Researcher: How does a binder cover exposed aromatic rings when the surface around them is crowded with acidic side chains? That is the problem on the strands and loops of this DUF177 domain-containing protein from Verrucomicrobiae.

The target is: MDVFLSEIPEEGLHLEGEFPPAIFELATEDPIRPAGPVHYEATIFAFEEVITVHGRLSGPFELQCGACLEYFPYEADFPHWSSELDREPDQESFDLETLVREDFLLNLPSHPRCDEYVEGRVCPKADLVEEFSDEADAPDPDSPRPNVWGALDEWKQ

The starting design, a 65-residue helical minibinder, is: QSKTERMFARIIRLLAKYAELAETSEDPEYYASMYLVLLKVLMRLMRREAEREAEKRTGKKPKNN

Predicted starting complex, target first:
Amino acid sequence: MDVFLSEIPEEGLHLEGEFPPAIFELATEDPIRPAGPVHYEATIFAFEEVITVHGRLSGPFELQCGACLEYFPYEADFPHWSSELDREPDQESFDLETLVREDFLLNLPSHPRCDEYVEGRVCPKADLVEEFSDEADAPDPDSPRPNVWGALDEWKQ
Amino acid sequence: QSKTERMFARIIRLLAKYAELAETSEDPEYYASMYLVLLKVLMRLMRREAEREAEKRTGKKPKNN
């Protein structure tokens, strides 16, 4: 969806809508599966060197667990979505659909665990990972079990 | 008034608008985050303007620093 820079008022352009899951161009074997239409709300400003977008992104996904490799439901909600695009001097437009696609993919968790997101879920590989005696296969210190605040931290006190 | 000066004036007006909305609206976090985005833009443009003024004083790049 093209947004023409000449049509953005000085006070900003407000847009709201949905994109079909096909915008992500993902295969069924990908660790991220869109599960339905995604919603966006955007306020757009065009300045001399930069286009800014501020709003909200949300939508249903299925994510592949980093341990057991099973897919689990994930409801994405990014209520303080912000993005900046460099503006070329002769640029006429930008593609909002591409921006929304890329920013969803950047904001989704990169190494999710099913037992952190699905209440009552027991990850079948949680015990197997802990039983490895080789520290190379212990919980990867680079593997984010991010202590992400909100619904994910109910496993820890 | 230069094109850049008009852009500064525009951003300053927008900052004032969103600061007021952040104090008065039902959704202050939304408008505060918009204010911060606009402030970042203002700072970026001020930095560029300062670089242009420095180049005027020394002529063209490169500098011998």
């Amino acid at each position: 969806m093209d947004v023409f820079l000449s049509e953005i008022p000085e006070e900003g352009l407000h847009l709201e809508g949905e994109f079909p899951p096909a915008i992500f161009e993902l295969a069924t074997e990908d660790p991220i599966r869109p599960a339905g239409p995604v919603h966006y709300e955007a306020t757009i400003f065009a300045f001399e060197e930069v286009i800014t977008v501020h709003g909200r992104l949300s939508g249903p996904f299925e994510l592949q667990c980093g341990a057991c490799l099973e897919y689990f439901p994930y409801e994405a909600d990014f209520p303080h979505w912000s993005s900046e695009l460099d503006r070329e001097p002769d640029q006429e437009s930008f593609d909002l659909e591409t921006l929304v696609r890329e920013d969803f993919l950047l904001n989704l968790p990169s190494h999710p665990r099913c037992d952190e997101y699905v209440e009552g879920r027991v990850c079948p590989k949680a015990d197997l990972v802990e039983e490895f005696s080789d520290e190379a296969d212990a919980p990867d210190p680079d593997s984010p079990r991010p202590n992400v605040w909100g619904a994910l931290d109910e496993w820890k006190q | 008034q230069s094109k850049t000066e008009r852009m500064f004036a525009r951003i300053i007006r927008l900052l004032a608008k969103y600061a007021e909305l952040a104090e008065t609206s039902e959704d202050p976090e939304y408008y505060a985050s918009m204010y911060l985005v606009l402030l970042k833009v203002l700072m970026r443009l001020m930095r560029r303007e300062a670089e242009r003024e420095a180049e005027k004083r020394t002529g063209k790049k490169p500098k011998n620093n």

Modeller: Every structure and outcome here is computed, so each verdict rests on a prediction and not on an assay. Each mutant is compared with the template, the best design up to that point.

Researcher: Binder K40, in helix 2, forms a salt bridge with target E84. Does K40R hurt binding?

Modeller: No, predicted binding is essentially unchanged, and the template stays. Arginine makes the same bridge, so either cation seems to serve.

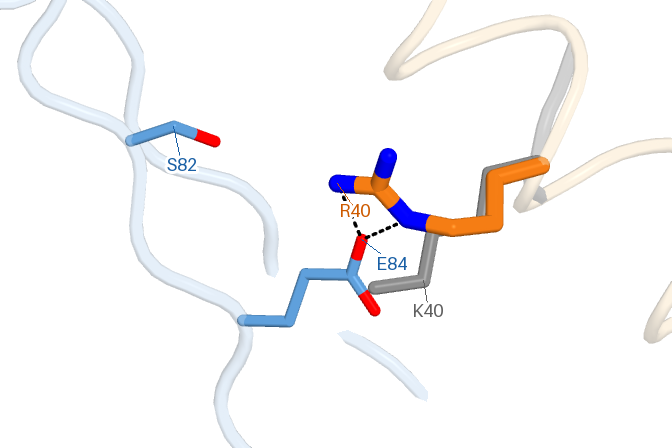
K40R beside target S82 and E84, with the old side chain gray, the new one orange and target residues blue. Throughout, dashed lines are the polar contacts of just the one model drawn; the text follows the consensus of the predictions, so the two can differ.

Researcher: Binder K17, in helix 1, only grazes target E11. After K17R, does the binder bind more or less avidly?

Modeller: Less avidly, the prediction says, so lysine stays. Arginine finds no lasting partner, and so faint an original contact hardly explains the loss.

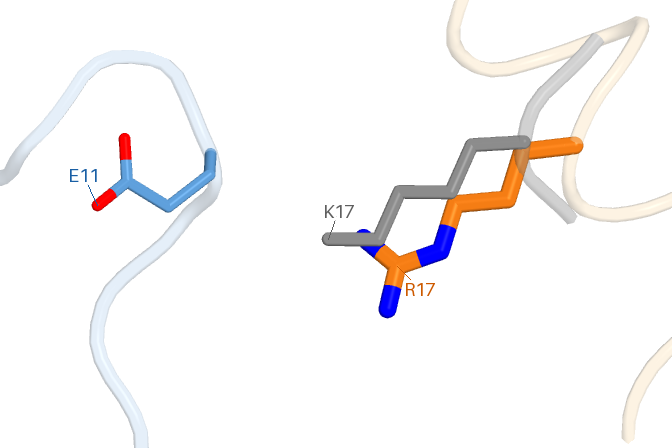
K17R beside target E11.

Researcher: Binder R48, in helix 2, pairs with target E48 and E49 and rests against the latter. Would R48N be preferred over the template?

Modeller: No, neither is predicted to bind better, so R48 remains. Asparagine hydrogen-bonds to target E49 and lies against it, as binder L45 now also does. These contacts may offset the lost salt bridges.

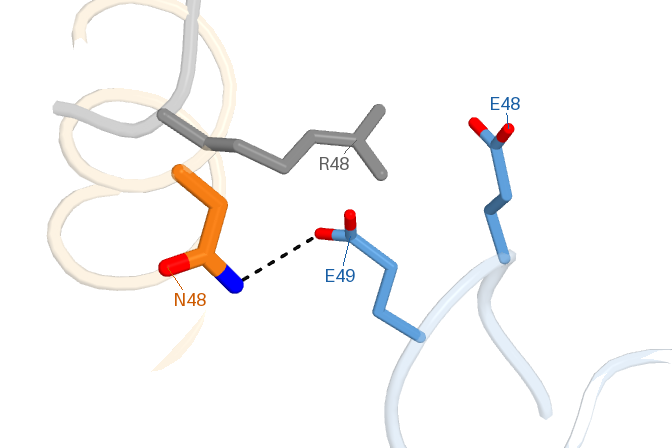
R48N beside target E48 and E49.

Researcher: Binder M34, in helix 2, lies across target T43, F45 and H54. Would M34S compromise the hold?

Modeller: Yes, the modelled hold weakens. Serine hydrogen-bonds to target H54, while binder S33 loses its bond there. Binder E29 and V37 gain contacts with target H80 and H54 respectively, but these probably cannot replace methionine's broad nonpolar cover.

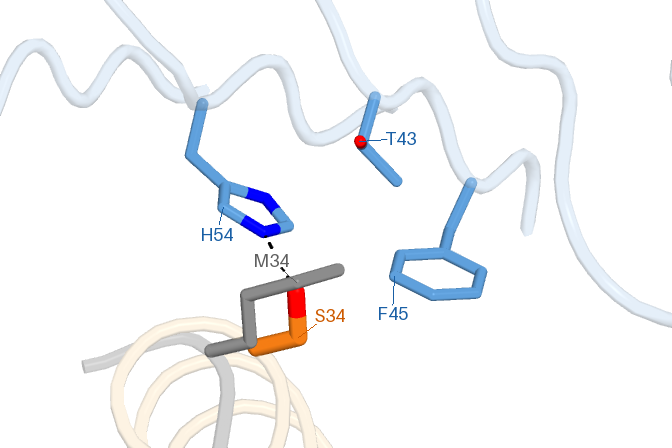
M34S beside target T43, F45 and H54.

Researcher: Binder R44, in helix 2, bridges to target D86. Is R44K an improvement?

Modeller: Yes, a predicted improvement, and it becomes the template. Lysine pairs with target E84 instead. Binder S33 gains a hydrogen bond to target H80, and binder V41 and L45 settle against target T52 and V50. The shorter cation may let the helix sit more snugly on the strands.

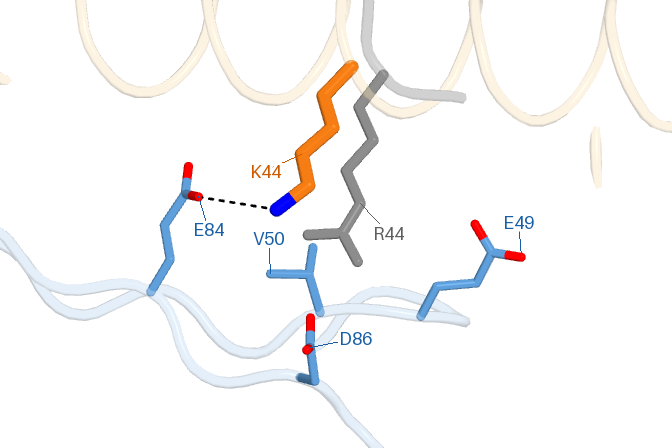
R44K beside target V50, E84 and D86.

Researcher: Binder Y30, in helix 2, rests on target G55. Does Y30E hurt binding?

Modeller: No, it is predicted to help, and the mutation is carried forward. Glutamate sits near target E41, a like charge, so its own contacts do not explain the gain. The benefit may be indirect, since neighbouring binder E29 now touches and hydrogen-bonds to target H80.

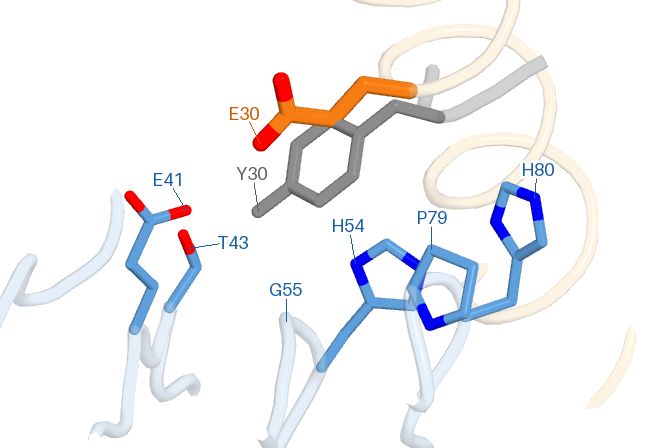
Y30E beside target E41, G55 and H80.

Researcher: In this template, binder K40 has no consistent target partner. After K40R here, is binding more or less avid?

Modeller: Apparently neither; computed binding looks unchanged, and lysine stays. Arginine just brushes target S82 and E84, probably too lightly to matter.

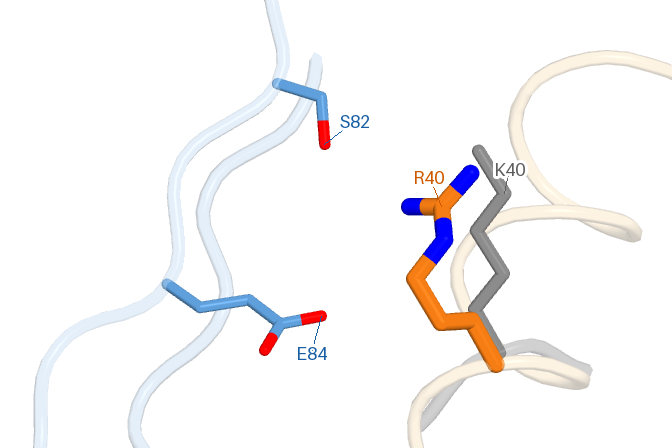
K40R beside target S82 and E84.

Researcher: Binder R52, in helix 2, forms a salt bridge with target E49. Would R52N be preferred?

Modeller: No, the template is predicted to bind far better. Asparagine makes no lasting contact, and binder S33 loses its bond to target H54, although binder K44 gains a bridge to target D86. A short, neutral amide probably lacks the reach and charge to engage the acidic loop.

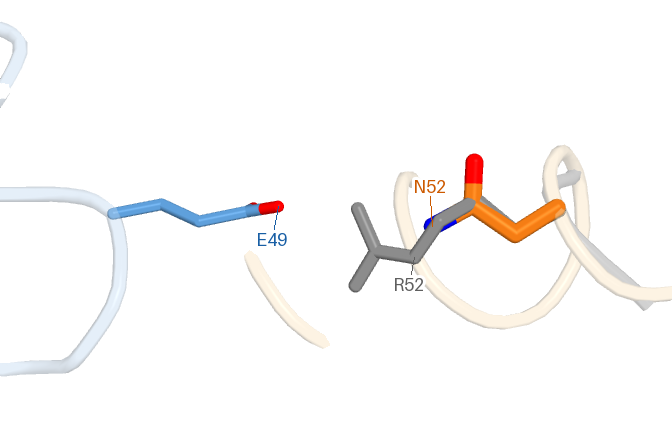
R52N beside target E49.

Researcher: Binder L14, in helix 1, nestles against target F45 and F47. Would L14Y compromise the hold?

Modeller: Yes, severely, by prediction. Tyrosine hydrogen-bonds to the backbone of target E10 and touches target E11 and F45, but leaves F47. Binder R13 loses its bridge to target E10, and binder E29 parts from target H80. The larger, more polar side chain seems to fit poorly where leucine spans both rings.

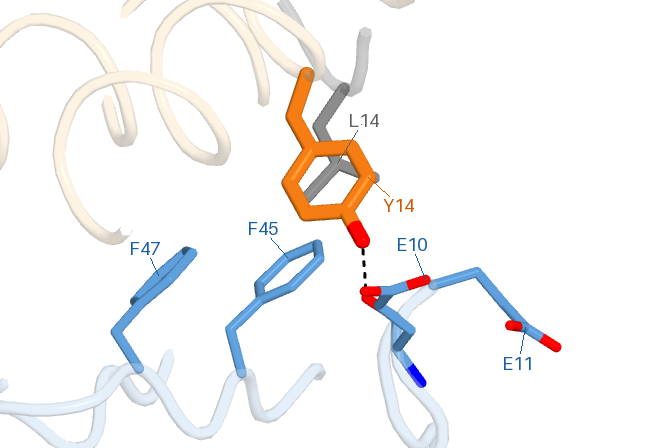
L14Y beside target E10, E11, F45 and F47.

Researcher: Back at binder R52 and its bridge to target E49, is R52L an improvement?

Modeller: No, it is a large predicted step backward. Leucine holds no target residue, though binder R48 now leans on target E49. With both a polar and a nonpolar replacement faring badly, the long, positive side chain is probably what counts.

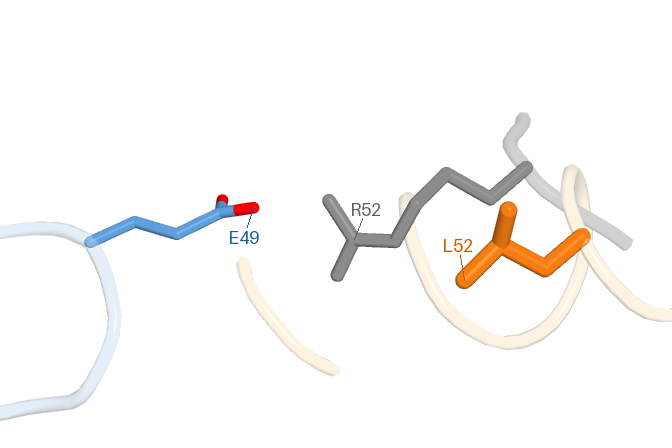
R52L beside target E49.

Researcher: Binder M7, in helix 1, lies against target F47 and E48. Does M7R hurt binding?

Modeller: Yes, it hurts predicted binding. Arginine stays against target E48 and adds a salt bridge, but gives up F47, and the bond from binder E29 to target H80 disappears. An ion pair apparently does not repay the lost aromatic contact.

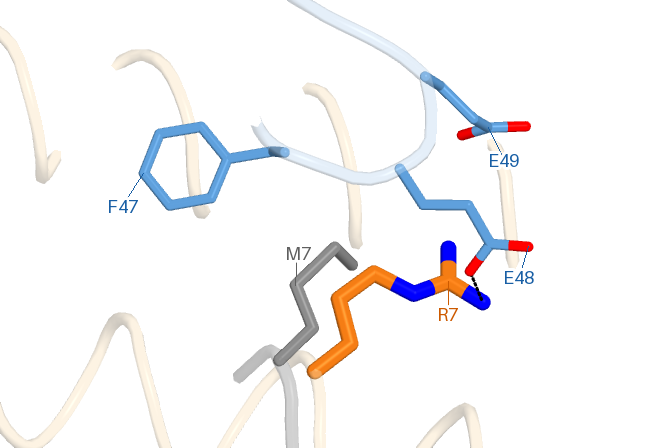
M7R beside target F47, E48 and E49.

Researcher: Binder Y18, in helix 1, leans on target F45. After Y18V, is binding more or less avid?

Modeller: Much less avid, as modelled. Valine keeps no contact with the target, and binder E29 lets go of target H80. The small branched side chain is probably too short to reach F45.

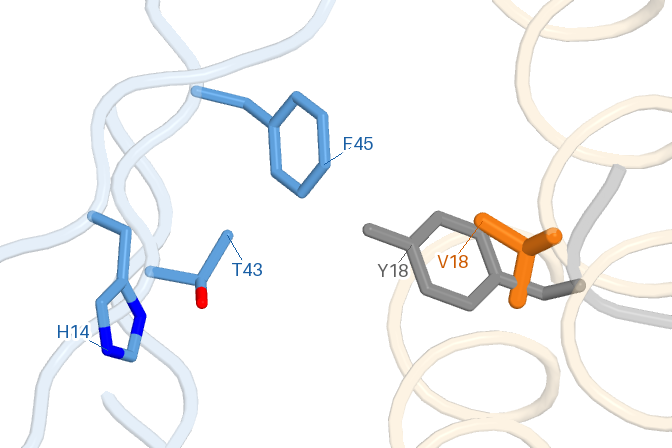
Y18V beside target H14, T43 and F45.

Researcher: Binder K44 pairs with target E84. Would the K44H mutant be preferred?

Modeller: No, the template is expected to bind better. Histidine has no stable partner. Being shorter and mostly uncharged, it presumably cannot make the salt bridges available to lysine or arginine here.

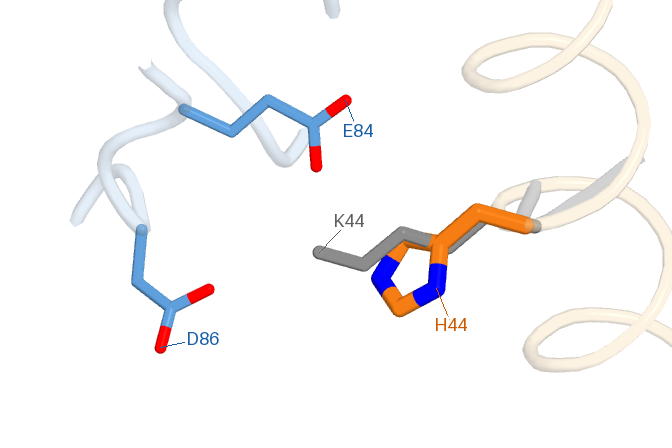
K44H beside target E84 and D86.

Researcher: Binder I11, in helix 1, sits on target F47. Would I11V compromise the hold?

Modeller: Yes, the predicted hold is far weaker. Valine still touches F47, and binder R48 gains contact with target E49, but binder L14 and L45 lose target F47 and V50 respectively. Removing a single carbon may loosen the surrounding packing.

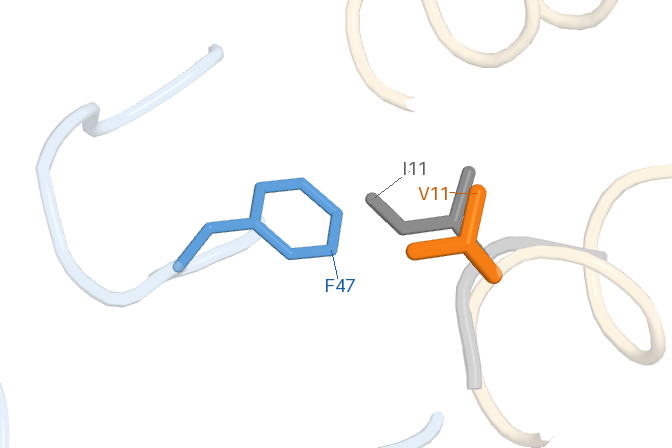
I11V beside target F47.

Researcher: Binder R10, in helix 1, hydrogen-bonds to the backbone of target E10 and A46 and lies against target E10 and F47. Is R10Q an improvement?

Modeller: Yes, predicted binding improves, and this mutant becomes the template. Glutamine keeps all but the A46 bond. Binder M7, V37 and V41 gain contacts with target E49, S82 and E84 respectively. The position seems not to need a charge, and a smaller donor may let both helices settle.

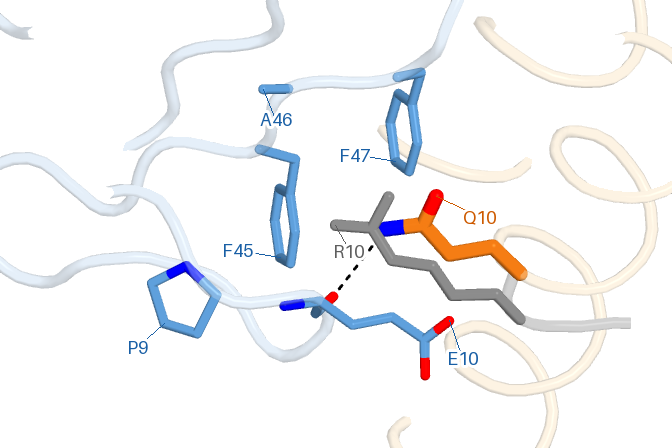
R10Q beside target E10, A46 and F47.

Researcher: Binder E30 now only skims target H54. Does E30H hurt binding?

Modeller: Yes, modelled binding suffers. Histidine makes no lasting contact. Binder L14 gains target E11, but binder E29 and S33 lose their hydrogen bonds to target H80 and H54. As with tyrosine, a ring here may leave its neighbours less well placed.

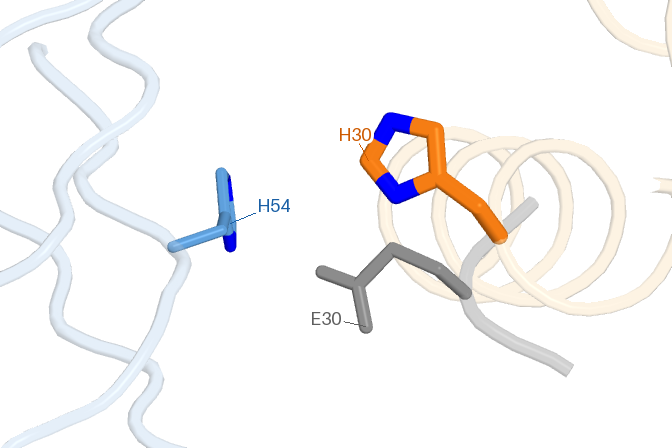
E30H beside target H54.

Researcher: Binder V41, in helix 2, touches target F47 and E84. After V41P, is binding more or less avid?

Modeller: Far less avid, by prediction. Proline touches target F47 and T52, but binder E29 and S33 lose their bonds to the target histidines, and binder V37 leaves target S82. Proline lacks the backbone amide hydrogen that a helix uses, so it probably distorts this one.

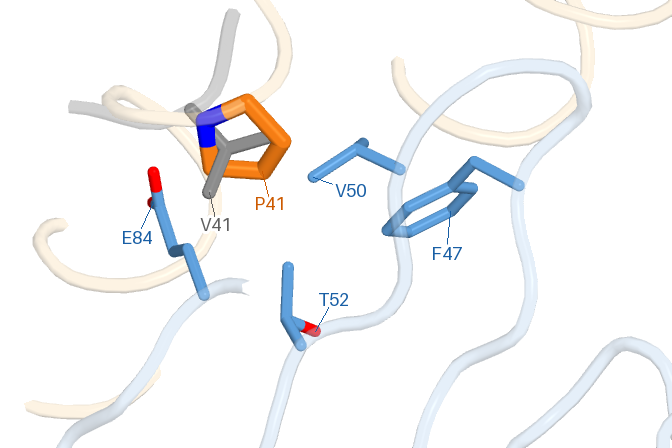
V41P beside target F47, T52 and E84.

Researcher: Binder L38, in helix 2, fits against target F45 and F47. Would L38F be preferred?

Modeller: No, the template has the better predicted binding. Phenylalanine touches both rings, but binder Q10 moves its backbone bond from target E10 to A46, and binder E29 and S33 again lose their hydrogen bonds. The added bulk may nudge the helices out of place.

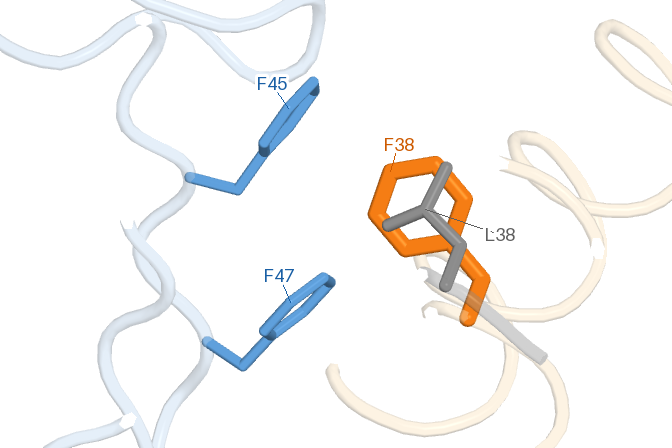
L38F beside target F45 and F47.

Researcher: Binder M7 now spans target F47, E48 and E49. Is M7A an improvement?

Modeller: No, it is a big step backward in the prediction. Alanine scarcely reaches target F47 and E48, and binder V37 and V41 lose target S82 and E84. Together with M7R, this suggests a need for both length and nonpolar character.

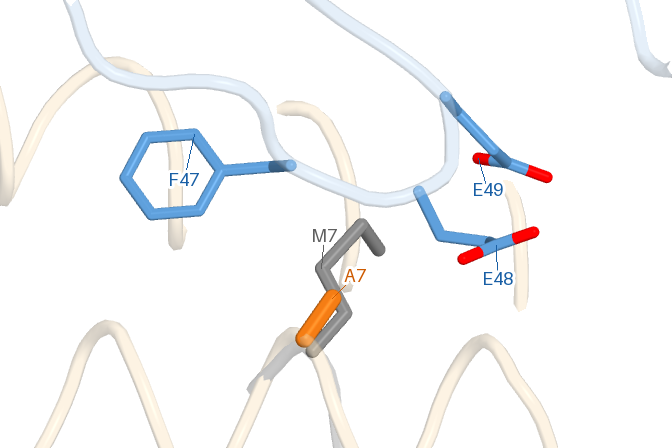
M7A beside target F47, E48 and E49.

Researcher: Which design is best overall?

Modeller: The one carrying R44K, Y30E and R10Q, which is predicted to bind far better than the start, with a confidently modelled interface.

Its sequence is: QSKTERMFAQIIRLLAKYAELAETSEDPEEYASMYLVLLKVLMKLMRREAEREAEKRTGKKPKNN

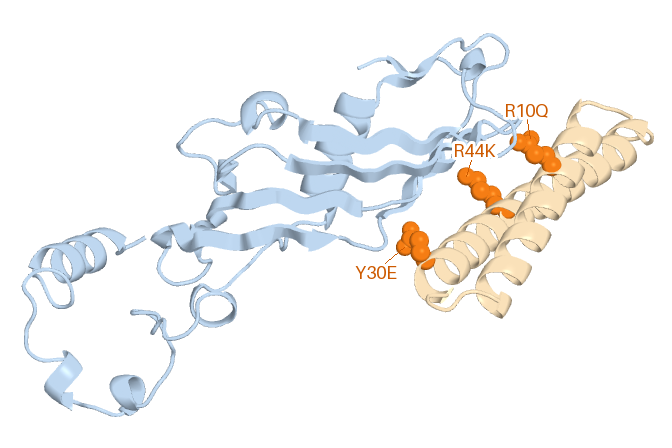
The whole final complex, with the target pale blue, the binder pale orange and the side chains that differ from the start as orange spheres.

Researcher: So what does this target want from a binder?

Modeller: The predictions favor closely fitted nonpolar side chains over target F45 and F47, supplied by binder M7, I11, L14, M34, L38 and V41. They also prefer tyrosine to valine at binder position 18, although its contact with target F45 is not evident in the final complex.

Around that core, they favor long cations where these reach target acids: lysine at binder position 44 for E84 and D86, and arginine at 52 for E49. Binder positions 40 and 48 tolerate the mutations tried. An acidic target does not call for positive charge everywhere, though. Neutral glutamine is preferred at binder position 10, where it bonds to the target backbone, and glutamate at 30, perhaps because it helps its neighbours engage the target histidines.

The predictions argue against trimming the core side chains, swapping the core leucines for aromatic rings, trading nonpolar cover for a polar contact, removing the charge at binder position 44 or 52, and putting proline in the middle of helix 2.